The starting design is a 114-residue nanobody, modelled against several helices and loops of a transglycosylase SLT domain-containing protein from Caudoviricetes. All structures and binding effects here are predictions, not experimental findings.

Target sequence: MFRLVFVLMLVFSGVVQGSTCEEWYSLSAEQQYRLEYSYNYGKPDDLGYTLSAIALVESKAGLYKINLQTRDFGIHQINEKTLFATLGVTSYWKKNEIITRVVVDDSLSAYLAMTVLKHFDRVHKGNWKNMVMSYNIGNRKDKKTIKRGKAYYNKVVSAVKMIKLCSGFN

Starting design: QVQLVESGGGLVQVGGSLRLSCVVSGSIYGSYDMGWYRQAPGKRREMVADINEYGFTDYAGSVKGRFTISRDNAKKTSYLQMNNVKPEDTGVYYCRLFYGENYWGQGTQVTVSS

Backbone model:
């Protein structure tokens, strides 16, 4: 009898996550792994769920790593200007090389995303909402861009809630 | 199994220098990032310095210009050179390795005497 209770407790973890976790279960094992990778990368800075949620919102956890219209690259969609400035890359050939690296190397993507987040954390004096908005819109303050930044923030909030509820990340 | 062994901590005078080392042992195949975090009594653990697999570095604002992180990939070792230390640098320093997961050293105490 007591063995069945123990087994049922292990089996029923998925029941709690039922209909509210449909999006999570629609992700491939590779997508879930990339979200866990991002979580683990950011966890020491209390940005684990934030970085994981950004990966989900920006690239569908690596389904869409390349956006040539916006020049955003990798699982966290690092803009090429940020990429080149942060890494000090100036030559034409090195620019193409580093774009390829950020697309294929999730660690480099996470490093750059964390650098951006930590910068805006300092700028906004720990205000999480403003940090997340600035990841999308930078320092832009025009009405249309602010509206886009708020929509982005709401997507990240929803992603954080889902990942916290459904992923089992610790 | 991956293990981290920190060394070089101890007592240092204000304005002095100290060098911390972190040696990675065990099987690692491929890319990894290293960093240093610290925790003062009653405070949260905070990032001090990061160095990624490509050699790019980042620093906490409070240590920028005074501390330097480096790595020797042949020795699987990260170094934190701490110059011009201040009383607020006192704390336990933890080596971080990121290799798909986080690995931490046991911590090494740094105490800056005023």
């Amino acid at each position: 009898m007591f063995r069945l209770v123990f087994v049922l407790m292990l089996v029923f973890s998925g029941v709690v996550q039922g209909s509210t976790c449909e999006e999570w279960y629609s992700l491939s094992a590779e997508q879930q792994y990339r979200l866990e990778y991002s979580y683990n990368y950011g966890k020491p800075d209390d940005l684990g769920y934030t970085l994981s949620a950004i990966a989900l919102v920006e690239s569908k956890a690596g389904l869409y790593k390349i956006n040539l219209q916006t020049r955003d690259f990798g699982i966290h969609q690092i803009n090429e200007k940020t990429l080149f400035a942060t890494l000090g890359v100036t030559s034409y050939w090195k620019k193409n090389e580093i774009i390829t690296r950020v697309v294929v190397d999730d660690s480099l993507s996470a490093y750059l995303a964390m650098t951006v987040l930590k910068h805006f954390d300092r700028v906004h004096k720990g205000n999480w909402k403003n940090m997340v908005m600035s990841y999308n819109i930078g320092n832009r303050k025009d009405k249309k861009t602010i509206k886009r930044g708020k929509a982005y923030y709401n997507k990240v909030v929803s992603a954080v809630k889902m990942i916290k509820l459904c992923s089992g990340f610790n | 199994q991956v293990q981290l062994v920190e060394s070089g901590g101890g007592l240092v005078q204000v304005g002095g220098s100290l060098r911390l080392s972190c040696v990675v042992s065990g099987s690692i195949y491929g890319s990894y990032d290293m960093g240093w975090y610290r925790q003062a009594p009653g405070k949260r653990r905070e990032m001090v310095a990061d160095i990624n697999e490509y050699g790019f570095t980042d620093y906490a604002g409070s240590v920028k210009g005074r501390f330097t992180i480096s790595r020797d990939n042949a020795k699987k070792t990260s170094y934190l050179q701490m110059n011009n230390v201040k009383p607020e640098d006192t704390g336990v320093y933890y080596c971080r390795l990121f290799y798909g997961e986080n690995y931490w050293g046991q911590g090494t105490q740094v105490t800056v005497s005023s």

Numbering runs sequentially along each chain, without an antibody scheme. The binder's CDR2 gathers around target Tyr111, while CDR3 lies against target Tyr37, Asn40, Tyr41 and Pro44. CDR1 also reaches Tyr41, and the framework meets the target loop from Pro44 to Asp46. Every mutation is made in the binder, starting from the best design so far, called the parent.

## Mutant 1

In CDR3, p.Phe98Leu replaces a ring that rests against target Tyr37, Asn40 and Tyr41. The mutation is predicted to be strongly unfavorable for binding. No reliable pose emerges, perhaps because leucine cannot match the broad, flat face that phenylalanine offers the tyrosines.

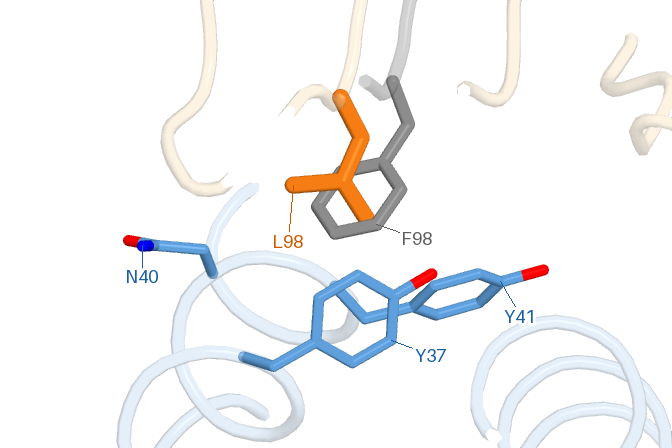
The p.Phe98Leu site, with the old side chain gray, the new one orange, and target Tyr37, Asn40 and Tyr41 blue. Each close-up shows one of several predicted models, with close polar atoms joined by dashes; the text follows the consensus of the predictions, so the two can differ.

## Mutant 2

In CDR2, p.Asn52Trp puts a large ring where a small amide meets target Tyr111. The model says this greatly weakens the interface. The binder's placement becomes uncertain, and crowding is a plausible cause.

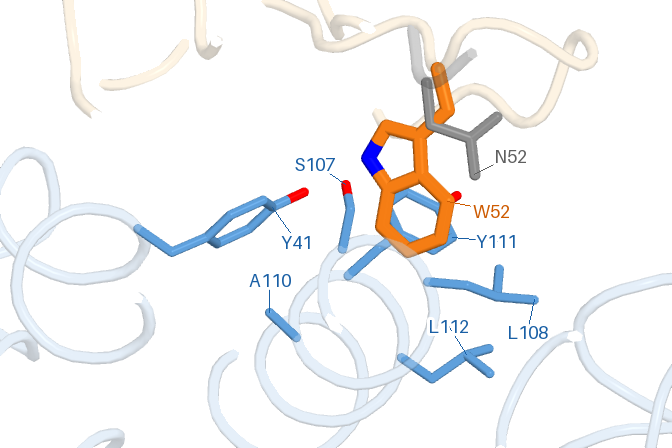
The p.Asn52Trp mutant on the parent's pose, near target Tyr41, Leu108 and Tyr111.

## Mutant 3

The mutation p.Asp58Ile removes a CDR2 charge that only grazes target Tyr111, Thr115 and Lys118. The computed call is weakened binding relative to the parent. Isoleucine settles against Tyr111 and Thr115, but binder Asp50 loses its salt bridge to target Lys118, which may outweigh the added packing.

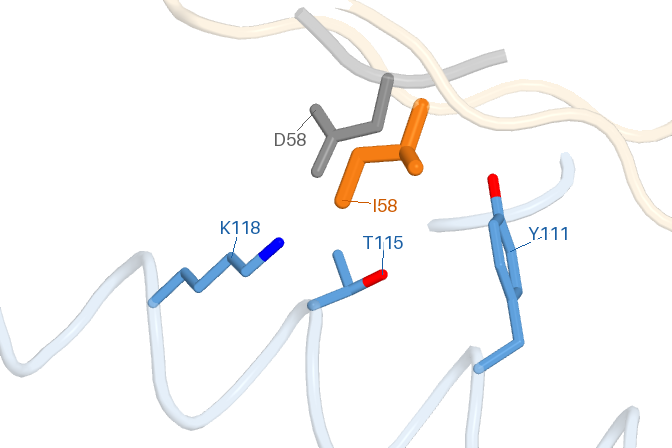
The p.Asp58Ile site with target Tyr111, Thr115 and Lys118.

## Mutant 4

In CDR2, p.Asn52Phe + p.Glu53Leu replaces the amide against target Tyr111 and an acid near the like-charged target Asp105. The pair is expected to render the binder far less potent at binding. No dependable complex forms in the model. Bulk at position 52 could again be responsible, but the two effects cannot be separated.

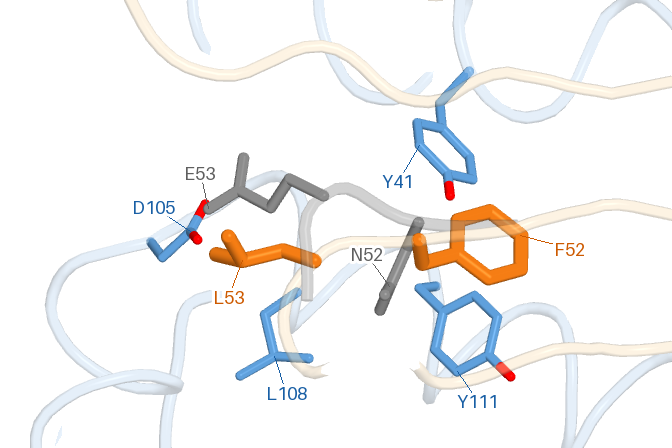
The p.Asn52Phe + p.Glu53Leu mutant on the parent's pose, near target Asp105, Leu108 and Tyr111.

## Mutant 5

With p.Asn52Ala, the side chain against target Tyr111 shrinks to a methyl group. The predicted verdict is sharply reduced binding, with no trustworthy pose. Since smaller and larger residues both fare poorly, crowding alone is insufficient as an explanation: asparagine's particular shape or polarity probably matters.

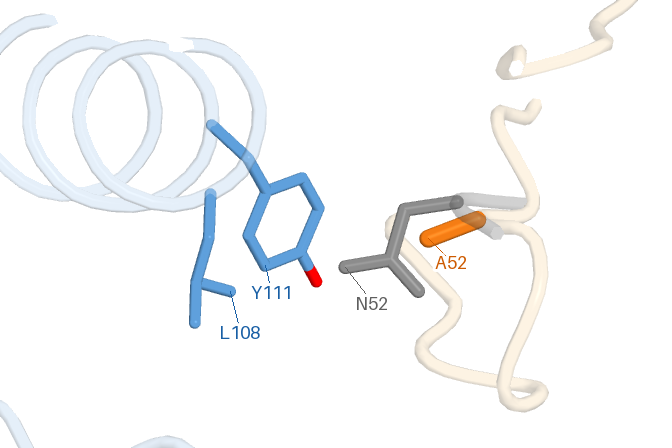
The p.Asn52Ala mutant on the parent's pose, near target Leu108 and Tyr111.

## Mutant 6

The pair p.Asn52Leu + p.Phe56Leu alters two CDR2 residues touching target Tyr111, of which Phe56 also reaches target Leu87. It is modelled as highly unfavorable for binding, and the pose is unresolved. Leucine approximates asparagine's size without its polarity and lacks phenylalanine's ring, so either mutation could contribute.

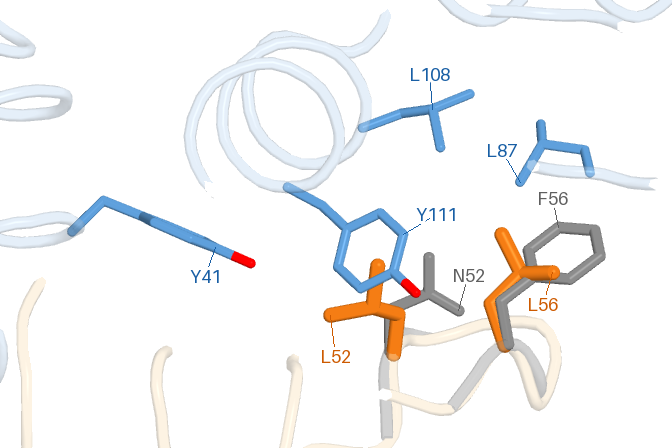
The p.Asn52Leu + p.Phe56Leu mutant on the parent's pose, near target Leu87 and Tyr111.

## Mutant 7

The mutation p.Asp58Asn turns the acid skimming target Tyr111, Thr115 and Lys118 into a similarly sized amide. The model says this strengthens the interface, and the mutant becomes the parent. Asn58 lies against Tyr111 and hydrogen-bonds to it through the binder backbone. A neutral, polar residue seems to fit here better than either aspartate or isoleucine.

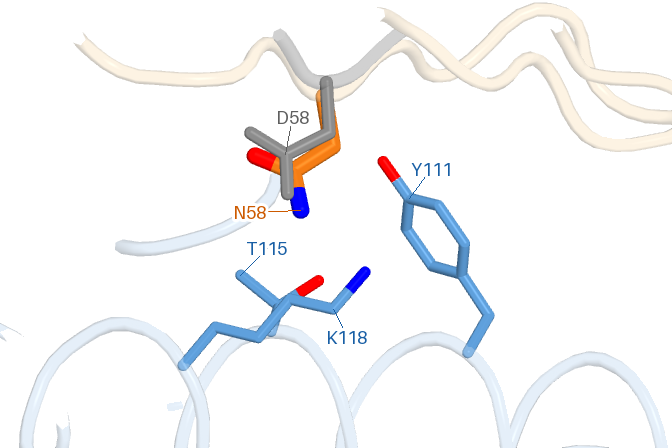
The p.Asp58Asn site with target Tyr111, Thr115 and Lys118.

## Mutant 8

In CDR3, p.Glu101Asn shortens and neutralizes a residue with no lasting target contact. The computed call is improved binding, so the mutation is carried forward. Asn101 only brushes target Asn40, too little to explain the gain.

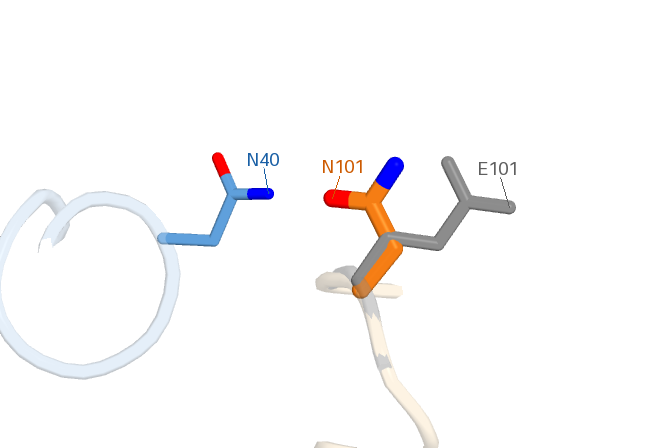
The p.Glu101Asn site with target Asn40.

## Mutant 9

The mutation p.Asn102Phe replaces a CDR3 amide that hydrogen-bonds to the backbone of target Asn40 and leans on target Pro44. It is predicted to make the binder much less potent at binding. The model cannot place the mutant reliably, possibly because the bulky ring cannot supply that hydrogen bond.

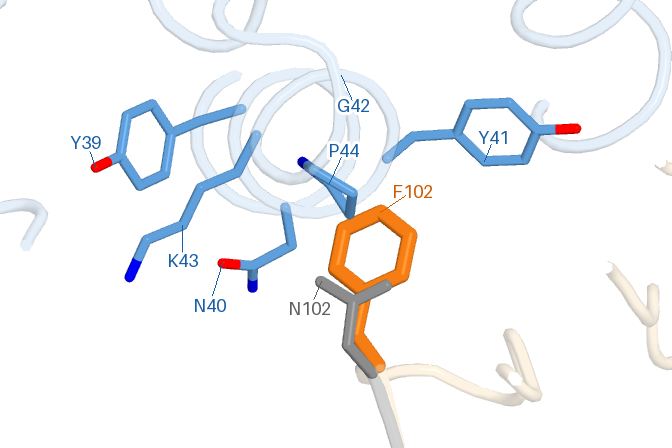
The p.Asn102Phe mutant on the parent's pose, near target Asn40, Tyr41 and Pro44.

## Mutant 10

With p.Asn101Ile, a branched hydrocarbon replaces the amide brushing target Asn40. The modelled verdict is greatly reduced binding, and Asn101 stays. Isoleucine touches Asn40 just as lightly, so the contacts offer no explanation. Asparagine may suit the loop's shape better than isoleucine or glutamate does.

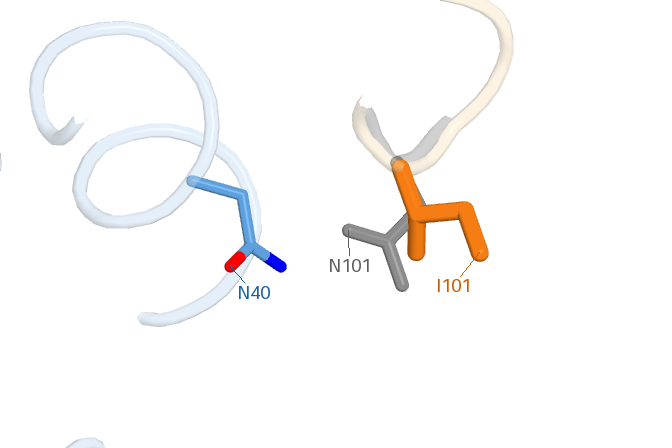
The p.Asn101Ile site with target Asn40.

## Mutant 11

The mutation p.Phe98Asp substitutes a short acid for the ring against target Tyr37, Asn40 and Tyr41. It is computed to be very unfavorable for binding, leaving no credible pose. Aspartate probably sacrifices packing while bringing a charge that is costly to bury.

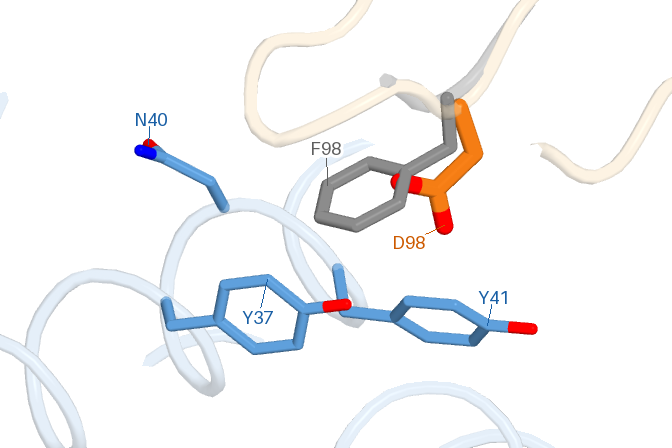
The p.Phe98Asp mutant on the parent's pose, near target Tyr37, Asn40 and Tyr41.

## Mutant 12

The pair p.Asp50Met + p.Gly100Val removes the CDR2 salt bridge to target Lys118 and enlarges a CDR3 glycine grazing target Tyr37 and Asn40. The model says this severely weakens the interface. The binder docks differently: Met50 meets target Tyr33 and Glu36, while the Val100 backbone hydrogen-bonds to target Glu30 and the backbone of target Ala29. Lost charge pairing or reduced loop flexibility could underlie the shift.

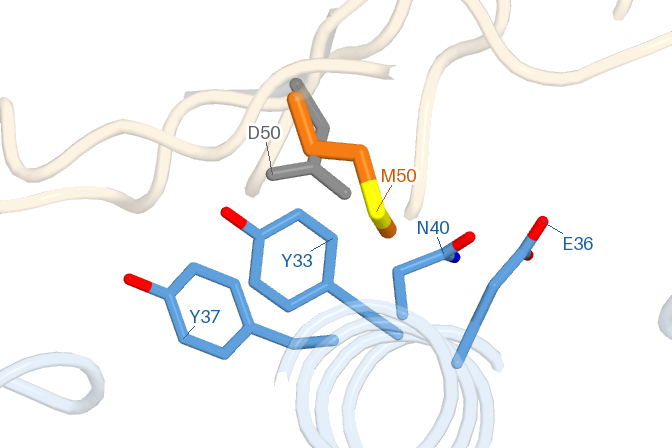
The p.Asp50Met site, with the parent laid onto the mutant's pose, near target Tyr33, Glu36, Tyr37 and Asn40.

## Mutant 13

With p.Asn102Val, a compact hydrophobic residue replaces the amide contacting target Pro44 and the Asn40 backbone. The predicted call is much weaker binding, without a settled pose. Valine and phenylalanine differ in size yet both fare badly, which suggests that the side-chain hydrogen bond matters.

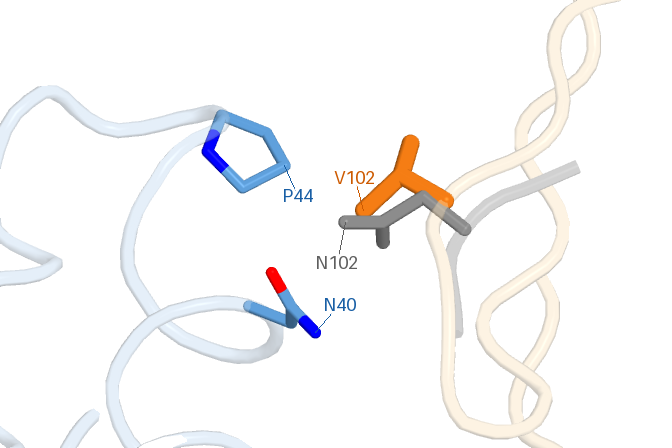
The p.Asn102Val site with target Asn40 and Pro44.

## Mutant 14

In CDR2, p.Tyr54Arg replaces a tyrosine that lies against target Arg101 and Leu108 and hydrogen-bonds to target Asp105. It is expected to leave the binder far less potent at binding. No convincing pose appears. Arginine could in principle pair with Asp105, but lost ring packing and repulsion from Arg101 may dominate.

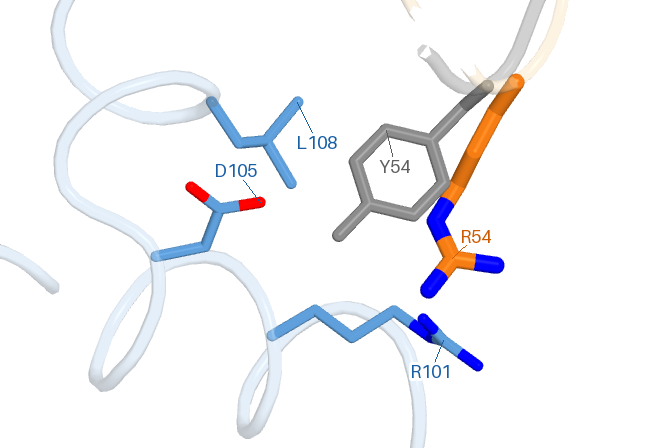
The p.Tyr54Arg mutant on the parent's pose, near target Arg101, Asp105 and Leu108.

## Mutant 15

Here p.Phe98Leu recurs in a parent carrying Asn58 and Asn101, again removing the ring against target Tyr37, Asn40 and Tyr41. The computed verdict is markedly reduced binding, with the placement uncertain. The gains elsewhere apparently cannot compensate for this aromatic contact.

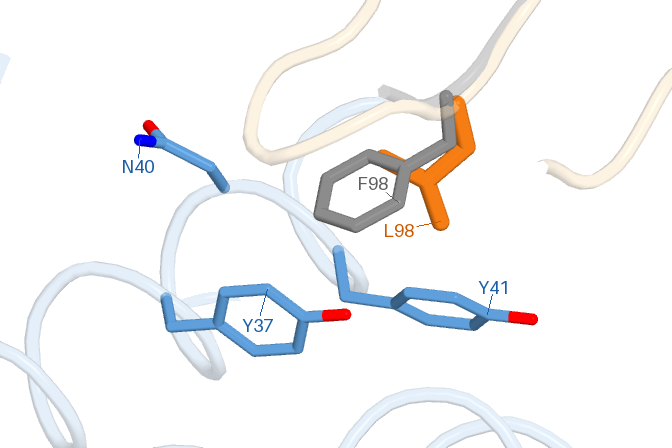
The p.Phe98Leu mutant on the parent's pose, near target Tyr37, Asn40 and Tyr41.

## Mutant 16

In CDR2, p.Glu53Ser + p.Phe56Tyr removes the acid near target Asp105 and adds a hydroxyl to the ring against target Leu87 and Tyr111. The pair is predicted to be favorable for binding, and both mutations are kept. Ser53 makes no persistent contact, while Tyr56 preserves the packing. Relief of charge repulsion is plausible, although neither mutation can be credited alone.

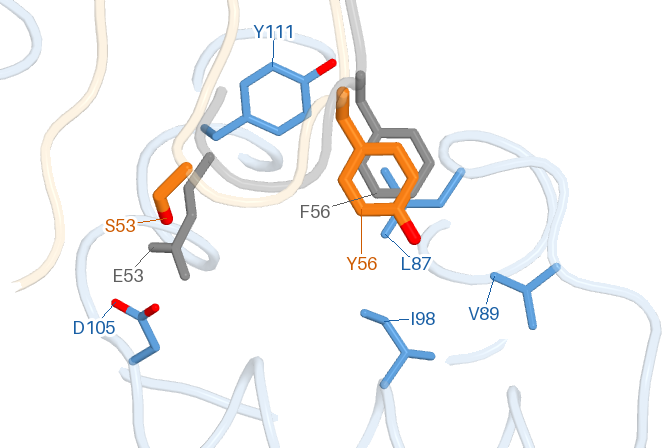
The p.Glu53Ser + p.Phe56Tyr sites with target Leu87, Asp105 and Tyr111.

## Mutant 17

The pair p.Asp33Ser + p.Arg96Gln changes CDR1 Asp33, which hydrogen-bonds to target Tyr41, and CDR3 Arg96, which bonds to that residue's backbone and touches target Pro44. The model says this greatly weakens the interface, so the parent stands. The pose is indeterminate. The shorter side chains may fail to reach Tyr41, but their separate effects are unknown.

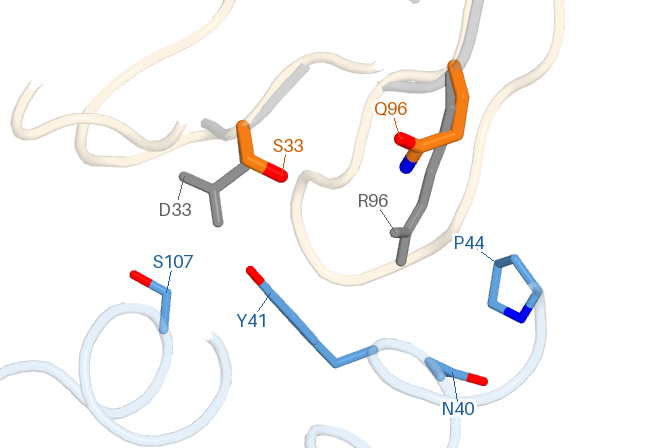
The p.Asp33Ser + p.Arg96Gln mutant on the parent's pose, near target Tyr41, Pro44 and Ser107.

## What the predictions favor

The best design carries p.Glu53Ser + p.Phe56Tyr + p.Asp58Asn + p.Glu101Asn. Its interface is confidently modelled, and its predicted binding is far better than the starting design's.

Final sequence: QVQLVESGGGLVQVGGSLRLSCVVSGSIYGSYDMGWYRQAPGKRREMVADINSYGYTNYAGSVKGRFTISRDNAKKTSYLQMNNVKPEDTGVYYCRLFYGNNYWGQGTQVTVSS

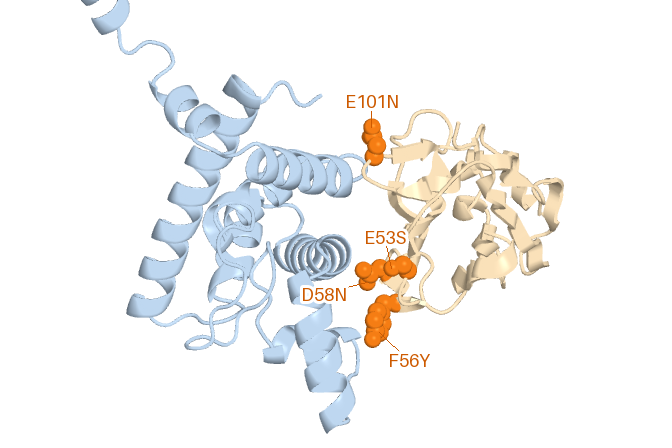
The whole complex, with the target pale blue, the binder pale orange and the mutated side chains as orange spheres.

Around target Tyr37 to Pro44, the predictions favor a binder with an aromatic ring at position 98, a hydrogen-bonding amide at 102 and asparagine at 101. Binder Asp33, Arg96 and the Gly100 backbone add hydrogen bonds, though these positions are tested only in pairs. The framework contacts from Tyr37, Arg44, Met47 and Trp104 persist but are untested.

In CDR2, the predictions favor asparagines at 52 and 58 against target Tyr111, with Asn58 now also hydrogen-bonding to target Thr115, and tyrosine at 54 beside target Asp105. Paired mutations more tentatively support an aromatic residue at 56, a small neutral one at 53, and an acid at 50 facing target Lys118.

The changes to avoid, by these predictions, are removing the rings at binder positions 54 and 98 and placing hydrophobic residues at 52, 58, 101 or 102.